# Nanobody designs against an archaeal ferredoxin

The target is ferredoxin from Candidatus Woesearchaeota archaeon: MTEHEHEAVQQPVQGQKPEHKEESAPVAGKRYKVIFERPGCIGAAACAAVAPQFWEIVSDGKADLTGAKRLQNNEIHELEIDEKDLAVMKDAAEACPVTVIHIEDKKTGKRII

The starting nanobody, numbered sequentially along its chain, is: EVQLVESGGGLVQPGGSLRLSCVGSGRSLNNADIGWYRQAPGQEPEFLARIFRLGAPTYADSVKGRFTISRDLAKSTVYLQMDYLKPEDTAVYYCNAQDENPEDDAWGQGTQVTVSS

A model of the two together, with the target as the first chain:
Amino acid sequence: MTEHEHEAVQQPVQGQKPEHKEESAPVAGKRYKVIFERPGCIGAAACAAVAPQFWEIVSDGKADLTGAKRLQNNEIHELEIDEKDLAVMKDAAEACPVTVIHIEDKKTGKRII
Amino acid sequence: EVQLVESGGGLVQPGGSLRLSCVGSGRSLNNADIGWYRQAPGQEPEFLARIFRLGAPTYADSVKGRFTISRDLAKSTVYLQMDYLKPEDTAVYYCNAQDENPEDDAWGQGTQVTVSS
Repeated sequence: MTEHEHEAVQQPVQGQKPEHKEESAPVAGKRYKVIFERPGCIGAAACAAVAPQFWEIVSDGKADLTGAKRLQNNEIHELEIDEKDLAVMKDAAEACPVTVIHIEDKKTGKRII
Repeated sequence: EVQLVESGGGLVQPGGSLRLSCVGSGRSLNNADIGWYRQAPGQEPEFLARIFRLGAPTYADSVKGRFTISRDLAKSTVYLQMDYLKPEDTAVYYCNAQDENPEDDAWGQGTQVTVSS
């Protein structure tokens, strides 16, 4: 409030009653989305070593994300995953030396990695 | 520190289009992940779209197919093109910038979009 003291936009700071969105939400699918920017992949294979159930290095020397929807002429792979797979996918993303594996929380819109 | 400024909002008829812009003052947004969100009165903020630093876009299911996020590196500007607008799209639209510290979100002041006949 005081940080907004100057009116900034209109003083209704966190006075908006927050409510947790546990209402069975529109998340009819799996909660997390993995986004892989394939053109940046250098074939380091750390992702496949960490999570071989999701990542495979293929004949052009780059990774494929198993089961993913392939967009933009194979330049983007997207895969939805459940909570149970989040930890291993996050480990794979953290191991990628060029940081081209991203994870979003679909419920909140936050970028996890 | 970066300050973000949204622009391009306004009044439009149902079925119309608007293009919103997001620029950073003080530093370029070209190295940040940029997201767009909206909030209507009495509602929680809703994520709409994000463009990652390397250029891949992603969209909330509610707007996929109607909204397009893009980046113009020469102008250091991120755009949200909104097509087929509906009265339900009426809200204040915000961009934000994130880097590796997710708690350091920087938000702009917002731009009003009103879709009404």

All structures and binding effects here are computed, not measured.

## CDR2 and the end of CDR3

Computed for F52V: much weaker binding than the starting design. The binder's F52, in CDR2, lies against target I35, H102 and E104, and with valine no reliable bound arrangement emerges. A short, branched side chain probably cannot cover the surface that the ring spans.

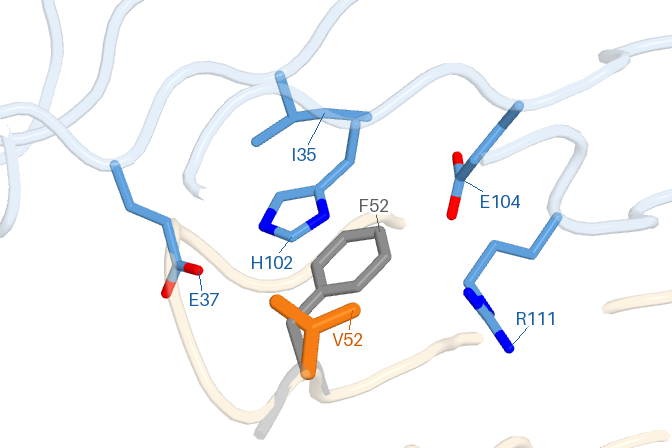
F52V is laid onto the earlier pose near target I35, E37, H102, E104 and R111, with the old side chain gray, the new one orange and target residues blue. Dashes in these pictures mark polar contacts in a single prediction; some don't hold up in repeat predictions, and the text doesn't count them.

In the D105W variant, the binder's predicted hold on the target is about unchanged. Neither side chain at this CDR3 position keeps a lasting contact, although the binder settles differently and its R53 gains a hydrogen bond to the backbone of target V98. The starting design remains the incumbent.

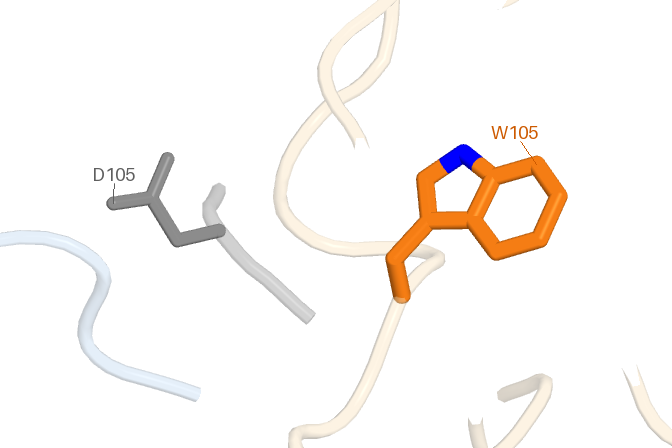
D105W is shown with the old binder laid onto the new pose and no target residue close enough to draw.

With G55Y+T58Y in place, the binder is expected to bind far worse. In the incumbent's CDR2, the G55 backbone hydrogen-bonds to target E37, while T58 touches and hydrogen-bonds to target E104. The variant cannot be placed with confidence. Two large rings may crowd this close approach, though their effects are not separated.

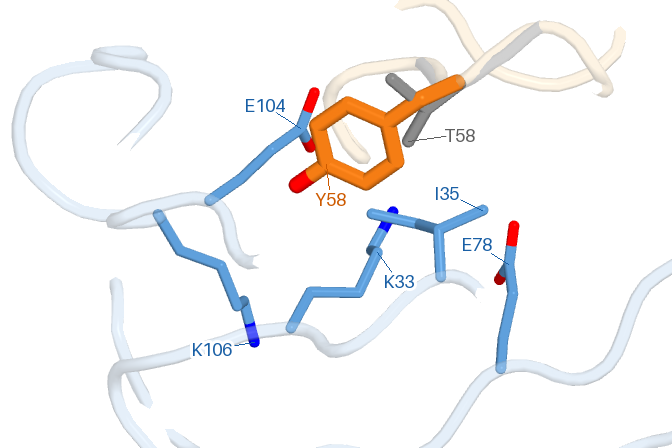
T58Y is laid onto the earlier pose near target K33, I35, E78, E104 and K106.

For F52L+A56G, modelled binding is much weaker than the incumbent's, with no dependable complex. The binder loses its ring at 52 and the methyl of A56, a residue that rests against target E37 and I76. Glycine could keep the backbone hydrogen bond to E37, but it offers less surface and may loosen the loop.

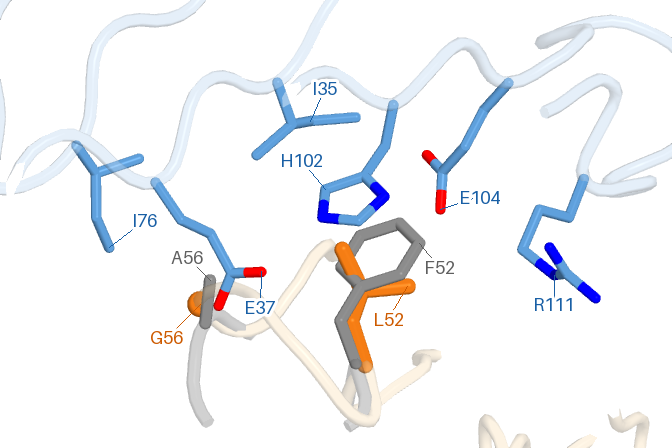
F52L+A56G is laid onto the earlier pose near target I35, E37, I76, H102 and E104.

Predicted annotation for R50P+P102I+D105Q: strongly affinity-reducing. The binder's R50 forms a salt bridge with target E104 and a hydrogen bond to the target G109 backbone, whereas the two CDR3 positions have no stable partners. No convincing pose remains. Proline can make neither of arginine's interactions and may distort the strand, so R50P is the likeliest cause, though it is not tested alone.

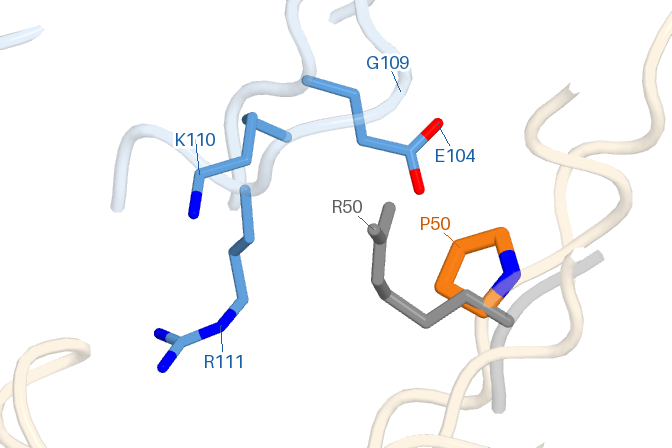
R50P is laid onto the earlier pose near target E104, G109, K110 and R111.

## Around target I35, E37 and E104

Computed for F52Y+E100Y: tighter binding. The binder's Y52 keeps a ring against target I35 and H102 and adds a hydrogen bond to target E104, while its R50 now lies against target R111 despite their like charges. Position 100 in CDR3 has no persistent contact before or after. A hydroxyl suits the neighbouring carboxylate and offers a plausible explanation, but the gain belongs to the pair. This design becomes the incumbent.

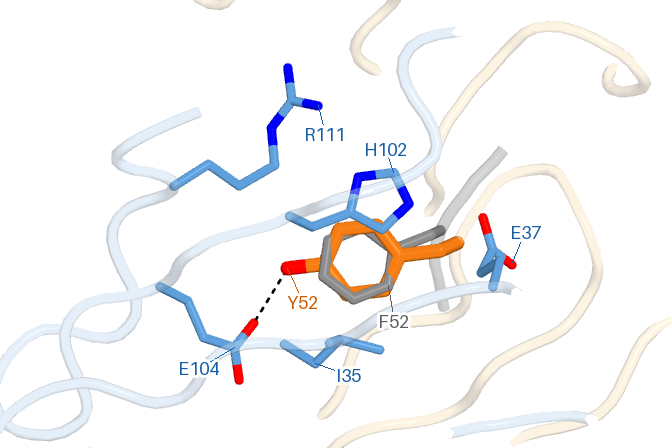
F52Y is shown with target I35, E37, H102, E104 and R111.

In the Y52V variant, the predicted hold is far weaker, and the binder has no well-defined place on the target. Valine gives up both the ring against target I35 and H102 and the hydrogen bond to target E104. As with F52V, it appears too small for this site.

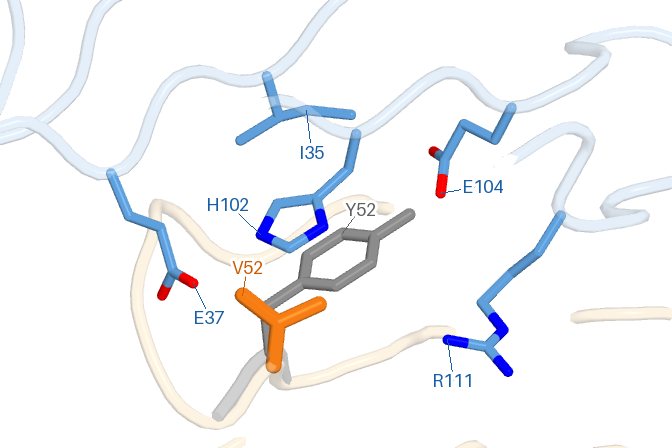
Y52V is laid onto the earlier pose near target I35, E37, H102, E104 and R111.

With L54V+A56Y+D99F in place, the binder is expected to bind worse. Its V54 keeps the backbone bond to target E37, and F99 loses a marginal contact with target R111. Y56 reaches target I35, L71, Q72 and I76 and hydrogen-bonds to E78, but the binder moves, and the backbone bonds from its positions 55 and 56 to E37 disappear. Its D33 also ends up near that like-charged glutamate. The new contacts apparently fail to make up for the disturbed fit.

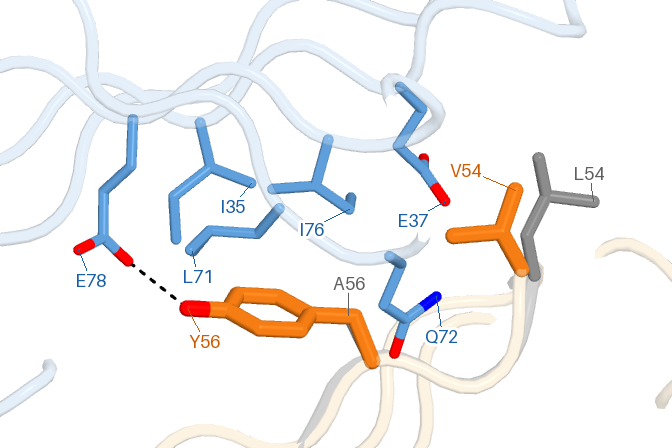
A56Y and L54V are shown near target I35, E37, L71, Q72, I76 and E78, with the old binder laid onto the new pose.

## Around target R111

For Y100L, modelled binding is on par with the incumbent's. Neither side chain consistently touches the target, so the ring seems dispensable at this stage. The binder shifts and its D105 gains a salt bridge with target R111, without a net benefit. Y100 stays.

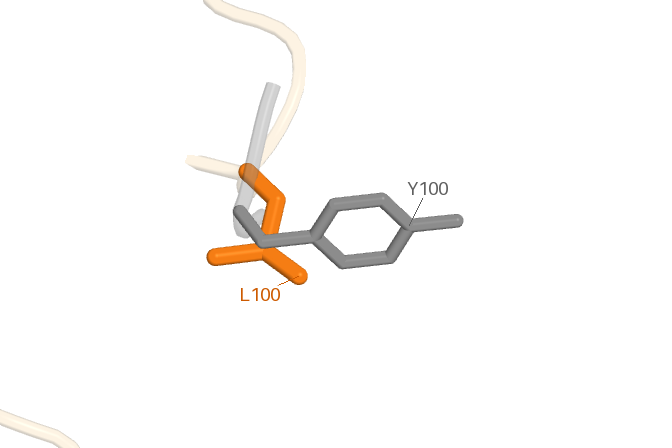
Y100L is shown with no target residue close enough to draw.

Predicted annotation for R50L+R53G: strongly affinity-reducing. Leucine cannot reproduce the bonds from binder R50 to target E104 and G109, and no trustworthy complex is obtained. The binder's R53 only grazes target E37 and V98 to V100, which points to position 50, although glycine could also make CDR2 more flexible.

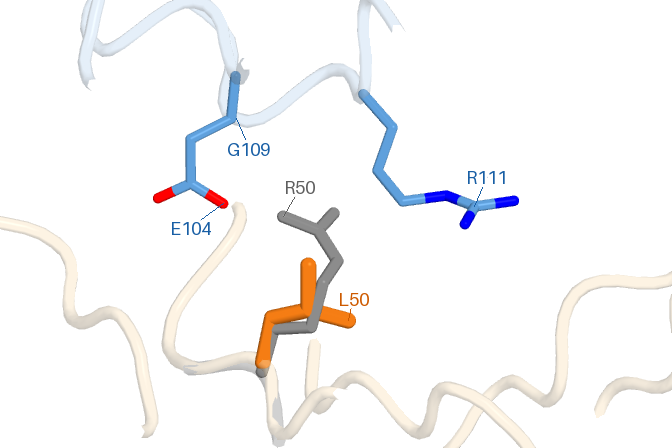
R50L is laid onto the earlier pose near target E104, G109 and R111.

Computed for D33Y+Y100R+P102F: much weaker binding, in a different orientation. In CDR1, the binder's Y33 still touches target R111 but lacks aspartate's salt bridge. Its R100 meets target T99 and brings a positive charge close to R111, while F102 finds no regular partner. Repulsion or added bulk may contribute, but no single edit can be blamed.

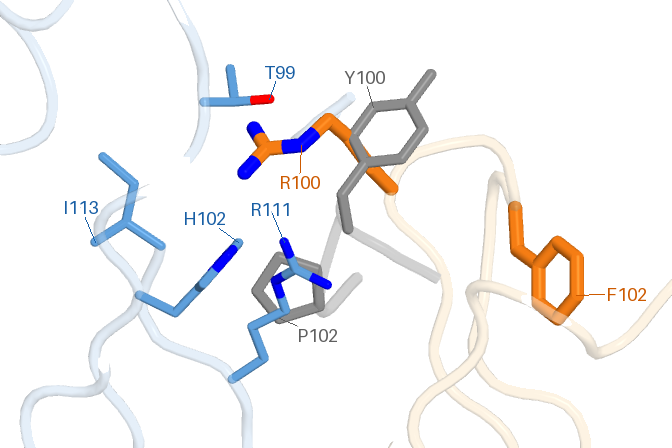
Y100R and P102F are shown near target T99, H102, R111 and I113, with the old binder laid onto the new pose.

In the D105E variant, the predicted hold is stronger. The longer acid itself has no steady partner, but the binder repositions so that its Y100 backbone hydrogen-bonds to target R111 and its P102 rests against that arginine. The benefit therefore looks indirect, arising from how CDR3 sits. D105E joins F52Y+E100Y in the incumbent.

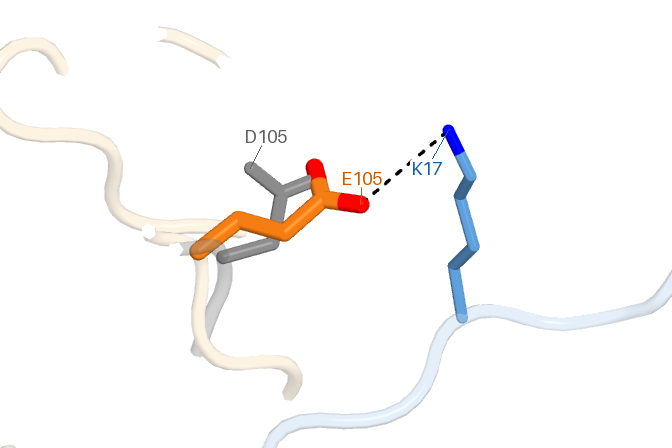
D105E is shown near target K17, with the old binder laid onto the new pose.

## Where CDR2 and CDR3 meet the target

With Y52F+L54F+E105D in place, the binder is expected to bind worse. Its F52 stays against target I35 and H102 but cannot hydrogen-bond to E104. With aspartate back at 105, the contacts from binder Y100 and P102 to target R111 disappear. F54 reaches further, to target P39, G40 and V100, which seems insufficient to offset those losses.

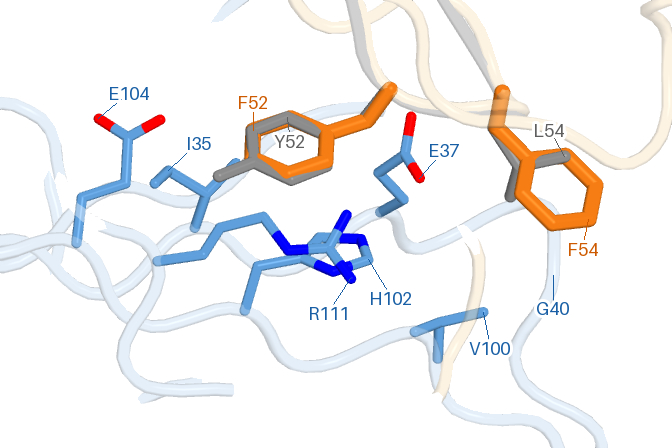
Y52F and L54F are shown near target I35, E37, G40, V100, H102 and E104, with the old binder laid onto the new pose.

For Y52F+Y100Q+P102L, modelled binding is weaker than the incumbent's. The hydrogen bond from binder position 52 to target E104 again goes. Q100 only brushes target T99, against which tyrosine had been lying, and the backbones of binder positions 99 and 100 both lose their bonds to target R111. L102 adds contact with target I113, but the lost polar interactions probably matter more.

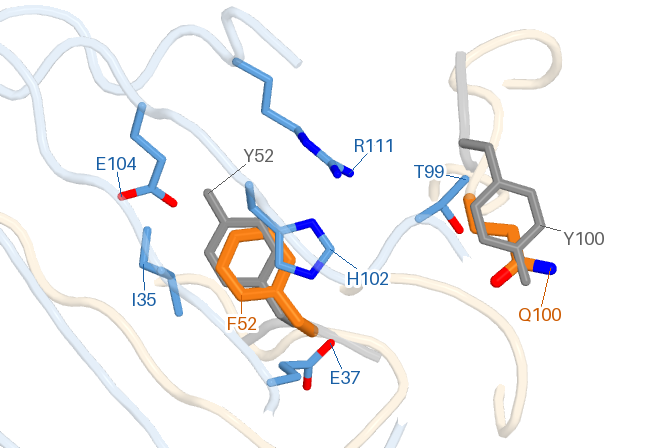
Y52F and Y100Q are shown with target I35, E37, T99, H102, E104 and R111.

Predicted annotation for Y52F+R53P+Y100A: affinity-reducing. The binder's A100 keeps the backbone bond to target R111, but its P102 leaves that arginine, and positions 53 and 100 no longer engage target T99. F52 again lacks the bond to target E104. The recurring decline with Y52F suggests that the hydroxyl helps, although other edits always accompany it.

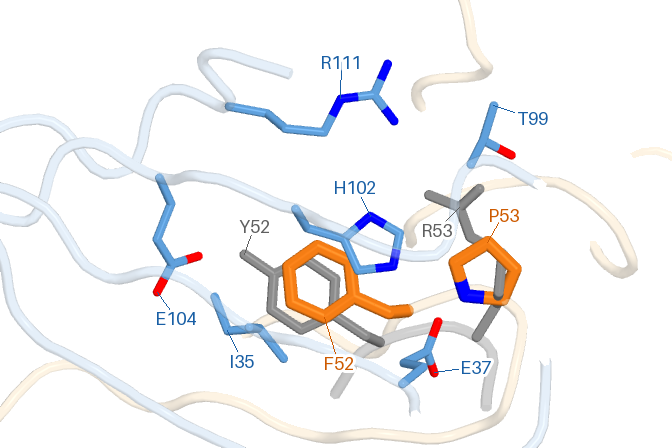
Y52F and R53P are shown with target I35, E37, T99, H102, E104 and R111.

## The rim of the interface

Computed for D33H+R53T+Y59S: tighter binding. The binder's H33 lies against target R111 in place of a salt bridge. T53 gives up arginine's hydrogen bond to target T99 but removes a positive charge from beside R111, and S59 drops a faint contact with target K33. As the binder adjusts, its Q98 hydrogen-bonds to R111 and its Y52 sits closer against target E104. Relief of repulsion may help, but the edits are not separated. All three pass into the incumbent.

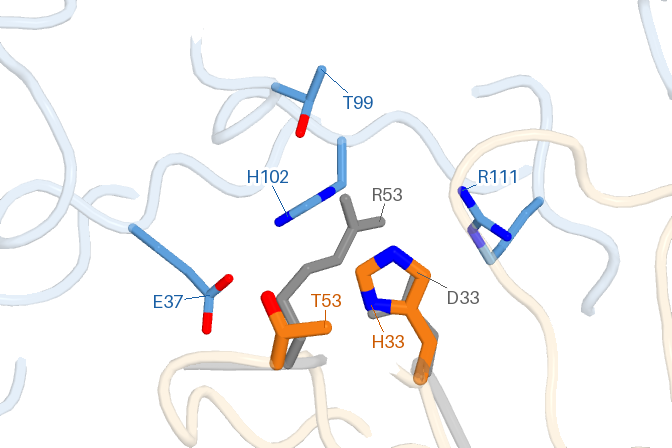
R53T and D33H are shown with target E37, T99, H102 and R111.

In the N101G+E105R variant, the predicted hold is far weaker. The incumbent's E105 now forms a salt bridge with target K17, which arginine cannot replace. G101 loses a slight contact with target R111, and binder Y100 comes away from target T99 and I113. Charge reversal and a more flexible CDR3 are both plausible causes.

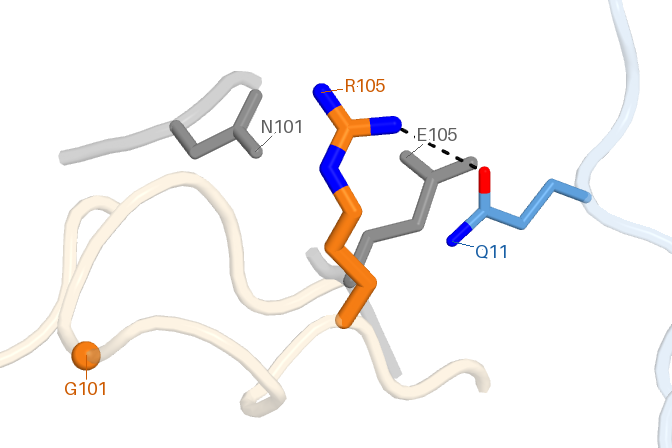
E105R and N101G are shown near target Q11, with the old binder laid onto the new pose.

With A56E+Y100D+D104T in place, the binder is expected to bind far worse, and no credible pose is found. E56 would put an acid beside target E37 and near E78, while D100 removes the ring that covers target T99 and I113. The binder's D104 has no lasting contact to lose. Repulsion and lost packing could each contribute.

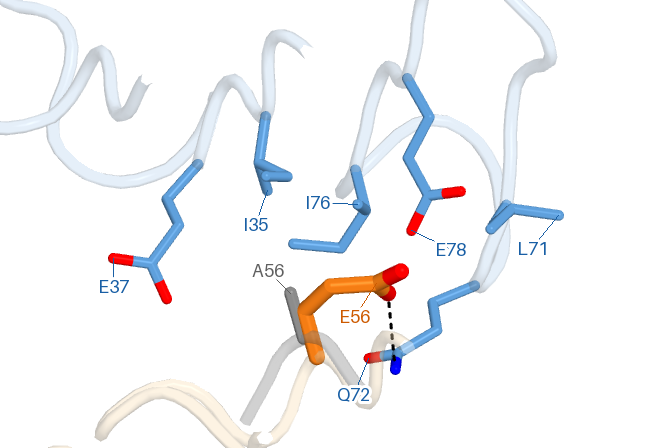
A56E is laid onto the earlier pose near target I35, E37, L71, Q72, I76 and E78.

## The whole interface

The best design carries D33H+F52Y+R53T+Y59S+E100Y+D105E. It has a confidently modelled interface and is predicted to bind far better than the start.

Its sequence is: EVQLVESGGGLVQPGGSLRLSCVGSGRSLNNAHIGWYRQAPGQEPEFLARIYTLGAPTSADSVKGRFTISRDLAKSTVYLQMDYLKPEDTAVYYCNAQDYNPEDEAWGQGTQVTVSS

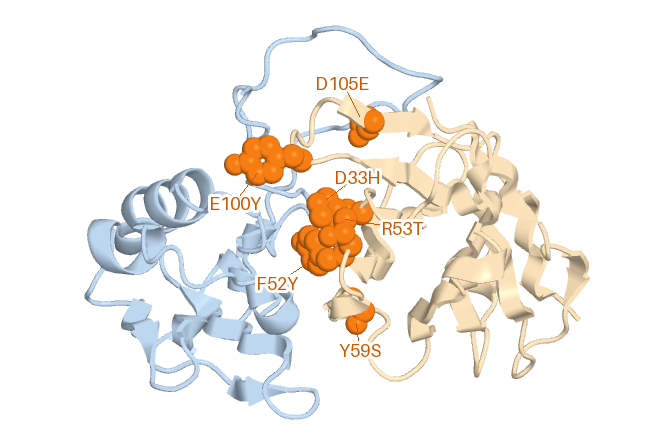
The final complex shows the target in pale blue and the binder in pale orange, with side chains that differ from the start as orange spheres.

The predictions favor a CDR2 that lies closely against the target's strands. Binder position 52 needs an aromatic ring over target I35 and H102, preferably tyrosine, which also bonds to E104. Binder R50 and T58 supply further polar partners for that glutamate. The backbone of binder positions 54 to 56 engages target E37, and the favored designs keep glycine at 55 and alanine at 56.

Target R111 is best served by packing from binder H33 and P102 and by hydrogen bonds from Q98 and the backbone at 99 and 100, without requiring a salt bridge. Binder Y100 covers target T99 and I113, and glutamate at 105 pairs with target K17. Unedited framework residues complete the site: binder E44, P45 and W107 meet the target's K17 to K21 loop, and binder F47 meets target G109.

The clearest thing to avoid is valine at binder position 52. Designs with several edits also argue, less directly, against replacing R50, adding bulk at 55, 56 or 58, placing an acid beside target E37, or adding positive charge at binder 100 or 105.